The starting design was an 86-residue minibinder that laid two helices against a bacterial MbtH protein.

Target sequence: MSEIRYTVVVNHEDQHSIWFTDRPLPAGWTEVGFTGTREACLAHVEQVWTDLTPRSVRERLAAGEAR

Starting sequence: SLEERRELRETRELVEYALRALRRMKRALEEGNEENSEMVYFYAMKLKKELKKQLRNPYLSKRVKRLARKALKIAEEIMRMIEAMQ

A model of the two together, with the target as the first chain:
Amino acid sequence: MSEIRYTVVVNHEDQHSIWFTDRPLPAGWTEVGFTGTREACLAHVEQVWTDLTPRSVRERLAAGEAR
Amino acid sequence: SLEERRELRETRELVEYALRALRRMKRALEEGNEENSEMVYFYAMKLKKELKKQLRNPYLSKRVKRLARKALKIAEEIMRMIEAMQ
Repeated sequence: MSEIRYTVVVNHEDQHSIWFTDRPLPAGWTEVGFTGTREACLAHVEQVWTDLTPRSVRERLAAGEAR
Repeated sequence: SLEERRELRETRELVEYALRALRRMKRALEEGNEENSEMVYFYAMKLKKELKKQLRNPYLSKRVKRLARKALKIAEEIMRMIEAMQ
């Protein structure tokens, strides 16, 4: 029986989401390697993506602080 | 303190980024683009939770609070729009 499966994805800003395993990835997103049910993938994202501040923002502020 | 000022600047940048992203997503939904609706819903939900958390911070400026409330409203609108599609 077919089952809709999801995969956890990440972009260059370290933002996370879930995506369908049977569709091409949207531009700018790559798989992190976790696949499962919708609920399992959502739980995984909650576990690994705790700081929603975009990577570019974090890096800019850190560089300014290091000066 | 330096750490407190960095956290406030980071929060402002997050709020401004969130507002821009949410406006783009709402516009796409209004134009009939539903292909990424599940990803859009998830992101709006994550931003809604974070914005509510940030609005509890008494040290945010009035401007940042105003922007955060605006972003929160748009996130909620996006979630309602997608729920209505189902």

Binder helix 1 followed the target from D51 to E65, a loop and the helix after it. Helix 2 covered target strand residues S17 and W19, the helix bearing R38, L42 and E46, and loop residues W49 and L52. All structures and binding effects described here were computed, not measured.

## Round 1: R9M, L14Y, E38D

Binder R9 had grazed target L61, L14 had rested on target L52, and E38 had formed a salt bridge with target R38. With all three mutated, predicted binding worsened. The variant could not be placed reliably, leaving the cause unclear, and the starting design remained the incumbent.

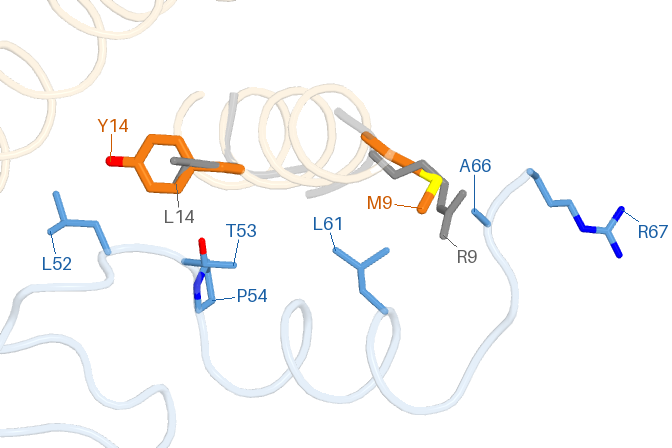
L14Y and R9M near target L52, P54 and L61, with old side chains gray, new ones orange and target residues blue. The close-ups each come from a single predicted structure, whose polar contacts are dashed; a bond that most other predictions lack is treated as absent in the text.

## Round 2: R9V

Binder R9, at the edge of target L61, was changed alone to valine. The variant was predicted to bind about as strongly as the incumbent and was not kept. Binder V9 and E13 both met L61, apparently adding little.

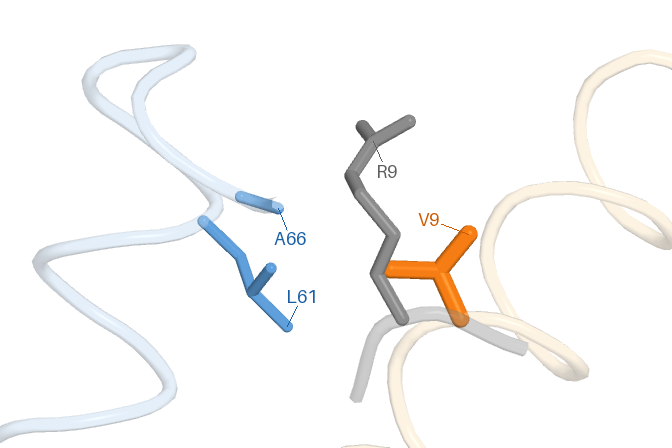
R9V beside target L61 and A66.

## Round 3: N36I, E38M, K46W

Binder N36 had touched target W19 and E38 had paired with target R38, while K46 had bridged to target E46 and lain across W49 and L52. The combined mutations were computed to be unfavorable and were dropped. No dependable model of the complex emerged; removing two salt bridges while adding a bulky ring may have contributed.

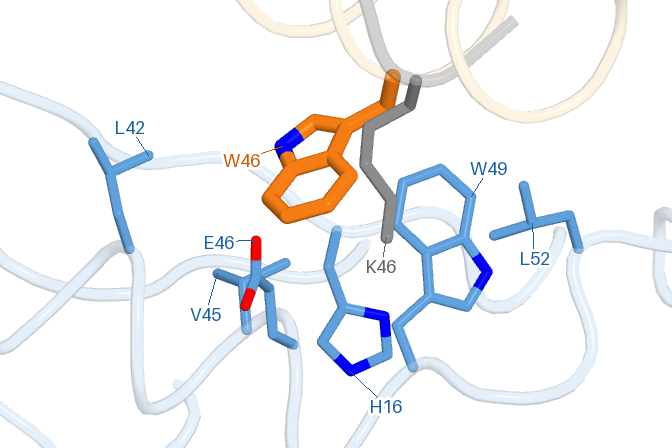
K46W among target V45, E46, W49 and L52.

## Round 4: R9Y

Tyrosine replaced binder R9, which had only brushed target L61. Under R9Y, predicted affinity moved downward, so arginine stayed. The binding geometry was uncertain, and contacts could not explain why valine had been tolerated and tyrosine was not.

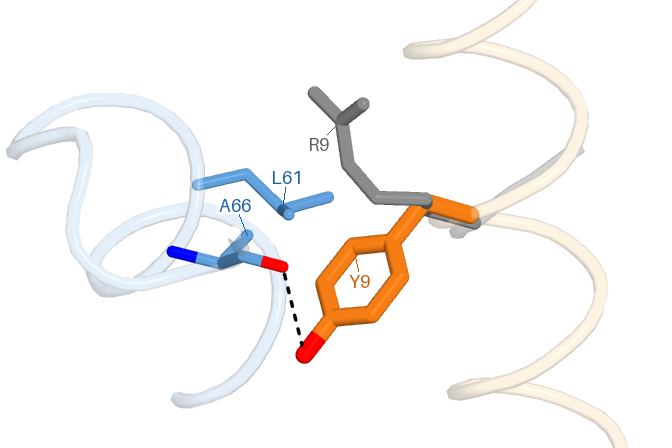
R9Y beside target L61 and A66.

## Round 5: L47M

Binder L47, on helix 2, had scarcely reached target L52. Modelling methionine there suggested far better binding, and the variant became the incumbent. M47 settled against L52, although binder Y43 lost its hydrogen bond to target Q15 and its contact with W49. The longer, flexible side chain plausibly reached the loop's leucine more easily.

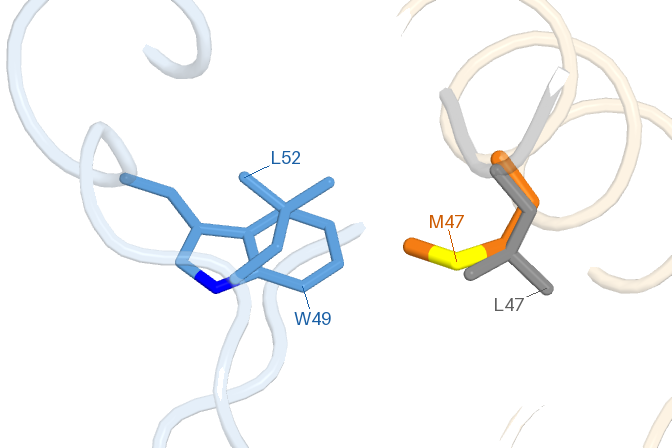
L47M with target W49 and L52.

## Round 6: R12E, E38F, M39Y

In the incumbent, binder R12 had no stable target contact, E38 touched target F20, and M39 nestled among target S17, W19, P26 and W29. The predicted outcome for the three mutations was a large loss, and none was kept.

Binder E12 stayed clear of the target, F38 met target Y6, I18 and R38, and Y39 retained only S17 and W29. A poorer fit at position 39 was a plausible cause, though not isolated here.

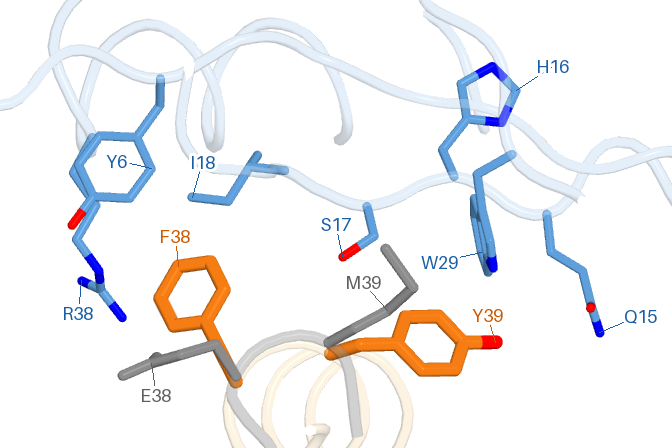
M39Y and E38F near target Y6, S17, I18, W29 and R38.

## Round 7: E7K, E10K, A21S

On helix 1, binder E10 had touched target L61 and sat close to the like-charged D51, whereas binder E7 and A21 had no lasting partners. Predicted binding improved, and all three mutations were carried forward.

Binder K10 formed a salt bridge with target D51 and contacted T53 and L61, and binder E13 also reached L61. K7 and S21 stayed off the interface. Turning repulsion into attraction offered a likely explanation, but E10K was never tested alone.

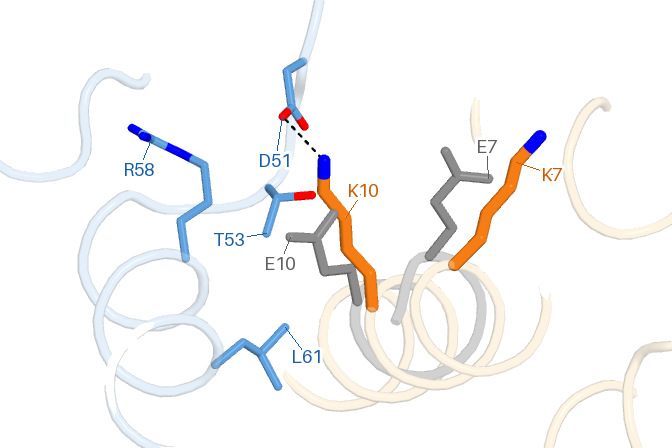
E10K and E7K with target D51, T53, R58 and L61.

## Round 8: M39F

Binder M39, seated among target S17, W19, P26 and W29, became phenylalanine. The variant was predicted to bind much less strongly and was discarded. F39 lost W19 and P26, and binder N36 also parted from P26. This single change suggested that a rigid ring could not follow the pocket as methionine did, despite being hydrophobic.

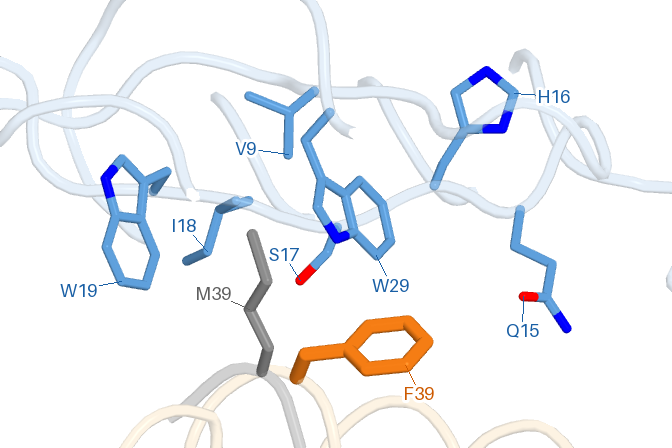
M39F among target S17, W19 and W29.

## Round 9: E13D, F42K, K49H

Binder E13 had paired with target R60 and touched V57 and L61. Binder F42 had covered target S17, L42 and V45, and K49 had skimmed target E46. The set was computed to be strongly unfavorable and was rejected. No trustworthy placement was obtained, so a penalty for putting lysine on a largely nonpolar patch remained conjecture.

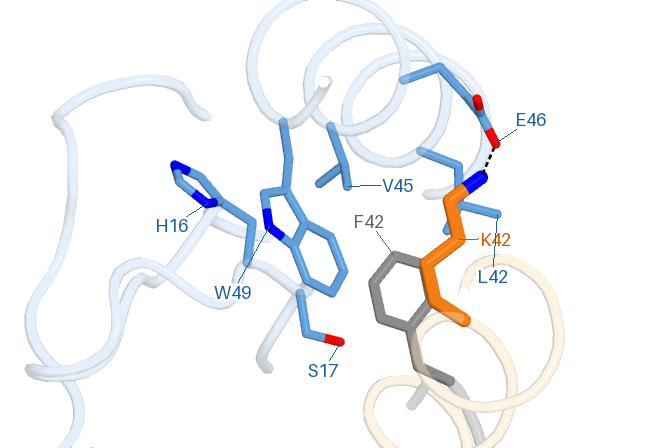
F42K near target S17, L42 and V45.

## Round 10: R6Y, E13W, M39H

Binder R6 and E13 had formed salt bridges with target E65 and R60, respectively, and M39 had filled the pocket at target W19 and W29. Under these mutations, expected affinity fell sharply, and the incumbent stood.

Binder Y6 touched target L61, W13 lay over target V57, R60 and L61, and H39 kept only target S17. The loss of both bridges and most of the pocket contact could each have mattered.

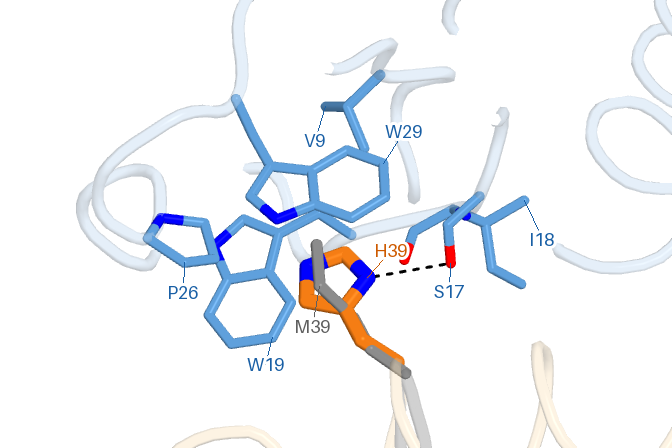
M39H with target S17, W19, P26 and W29.

## Round 11: E13A, F42D, K46T

Binder E13 and K46 had paired with target R60 and E46, and F42 had leaned on target S17, L42 and V45. Modelling the three mutations suggested poorer binding, and they were set aside.

Binder A13 hardly reached the target, T46 held target W49 and L52 without the bridge, and D42 traded its packing for a salt bridge with target R38. That new pairing apparently failed to offset the losses.

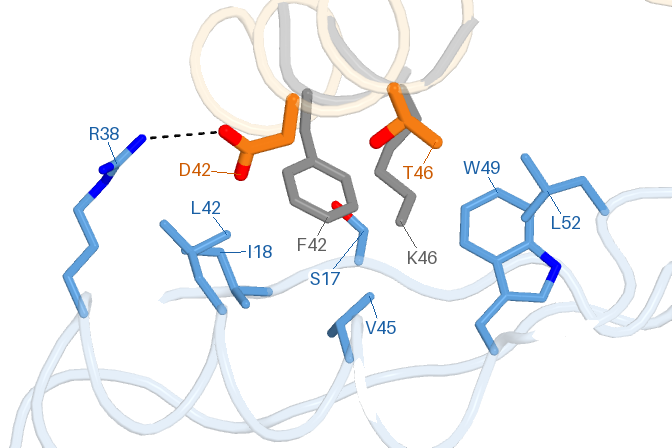
F42D and K46T near target R38, L42, W49 and L52.

## Round 12: F42V

Valine replaced binder F42 over target S17, L42 and V45. Relative to the incumbent, the predicted outcome was a gain, and V42 was adopted.

V42 contacted target S17, I18 and L42. Binder E38 gained target Y6 and I18, and Y43 regained target W49, although N36 left target P26. The smaller nonpolar side chain may have let helix 2 sit more snugly.

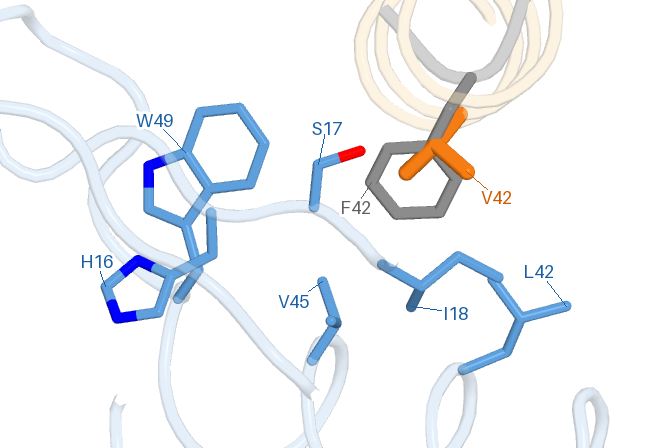
F42V among target S17, I18, L42 and V45.

## Round 13: E13M, M39Y, M45Q

Binder E13 had engaged target V57, R60 and L61, M39 had occupied its pocket, and M45 had just reached target L42. Predicted binding worsened, leaving the incumbent in place.

Binder M13 lost the salt bridge and L61, Y39 held target W19, P26 and W29 but not S17, and Q45 made no steady contact. Binder R20 also came near the like-charged target R60. Charge and pocket fit may both have suffered.

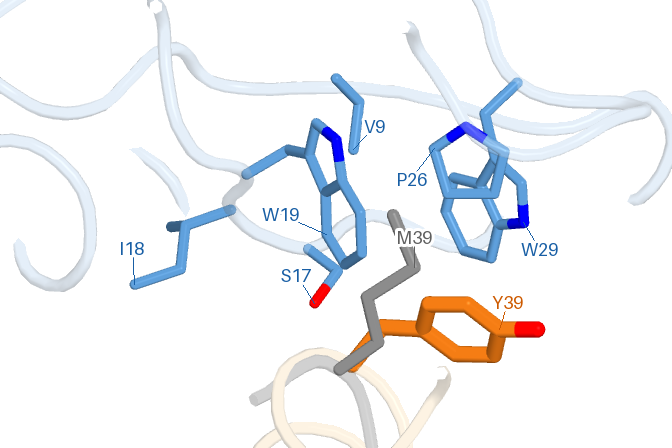
M39Y with target S17, W19, P26 and W29.

## Round 14: M47L

Binder M47, resting on target L52, was returned to leucine. The variant was predicted to bind about as strongly, and methionine was retained. L47 again made only glancing contact with L52, so contacts did not explain the contrast with round 5. The mutations adopted since then may have reduced reliance on this position.

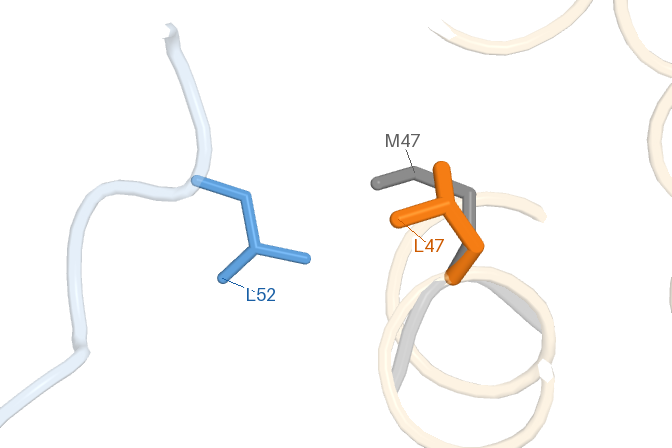
M47L beside target L52.

## Round 15: K46R

Binder K46 had lain along target V45, E46, W49 and L52, bridging to E46 and hydrogen-bonding to the W49 backbone. Arginine had essentially no computed effect and was not adopted. R46 preserved the packing and hydrogen bond without the salt bridge, while binder K49 came against E46. The retained contacts apparently sufficed.

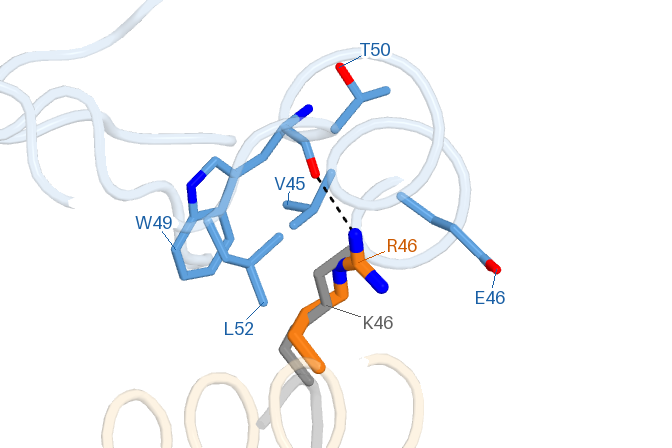
K46R among target V45, E46, W49 and L52.

## Round 16: E50K

Binder E50, which had touched target L52, became lysine. Under this charge reversal, predicted affinity hardly moved, and glutamate stayed. K50 still met L52, though binder K46 lost its packing against target E46. Position 50 probably made contact through the hydrocarbon stem that both side chains share.

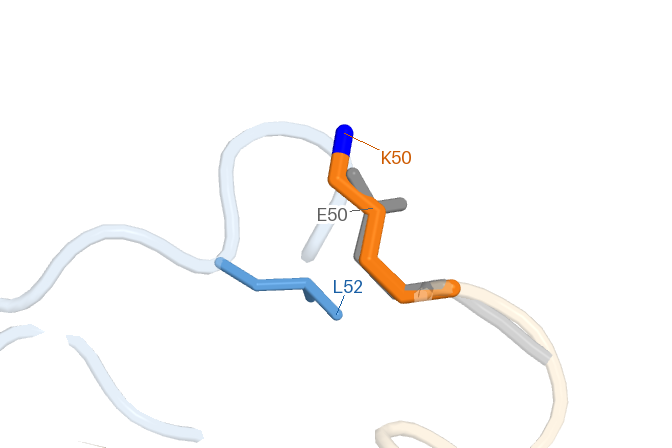
E50K beside target L52.

## The final design and the target's preferences

The best design was the round 12 variant, carrying E7K, E10K, A21S, F42V and L47M. It was predicted to bind far better than the start, with a confidently modelled interface.

Final sequence: SLEERRKLRKTRELVEYALRSLRRMKRALEEGNEENSEMVYVYAMKMKKELKKQLRNPYLSKRVKRLARKALKIAEEIMRMIEAMQ

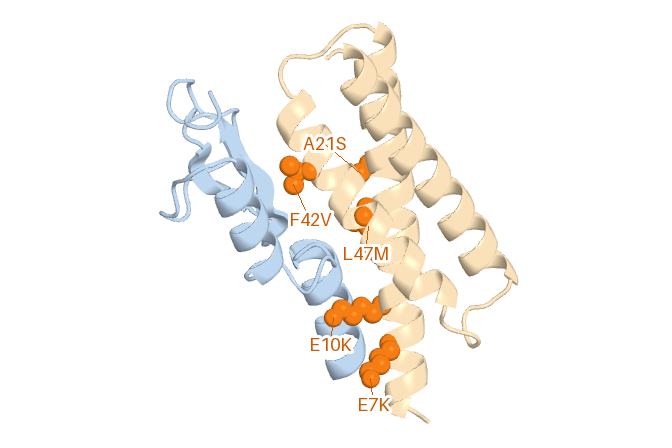
The final complex, with the target pale blue, the binder pale orange and side chains that differ from the start as orange spheres.

On binder helix 1, the predictions favored complementary charges: R6, K10 and E13 opposite target E65, D51 and R60, although these positions were only varied in combinations. Binder L14 and Y17 added nonpolar cover over target L52, P54 and V57.

On helix 2, they favored flexible methionine at 39 for the target's W19 and W29 pocket, compact valine at 42, and a long basic side chain at 46 across target W49 and L52. Binder E38 and K49 paired with target R38 and E46, and Y43 met target W49. Methionine at 47 helped greatly in one background but was dispensable in another, and position 50 accepted either charge.

The predictions disfavored rings at binder position 39 and tyrosine at 9. Less certainly, since other mutations came along, they also argued against a charge at 42 or the removal of several salt bridges at once.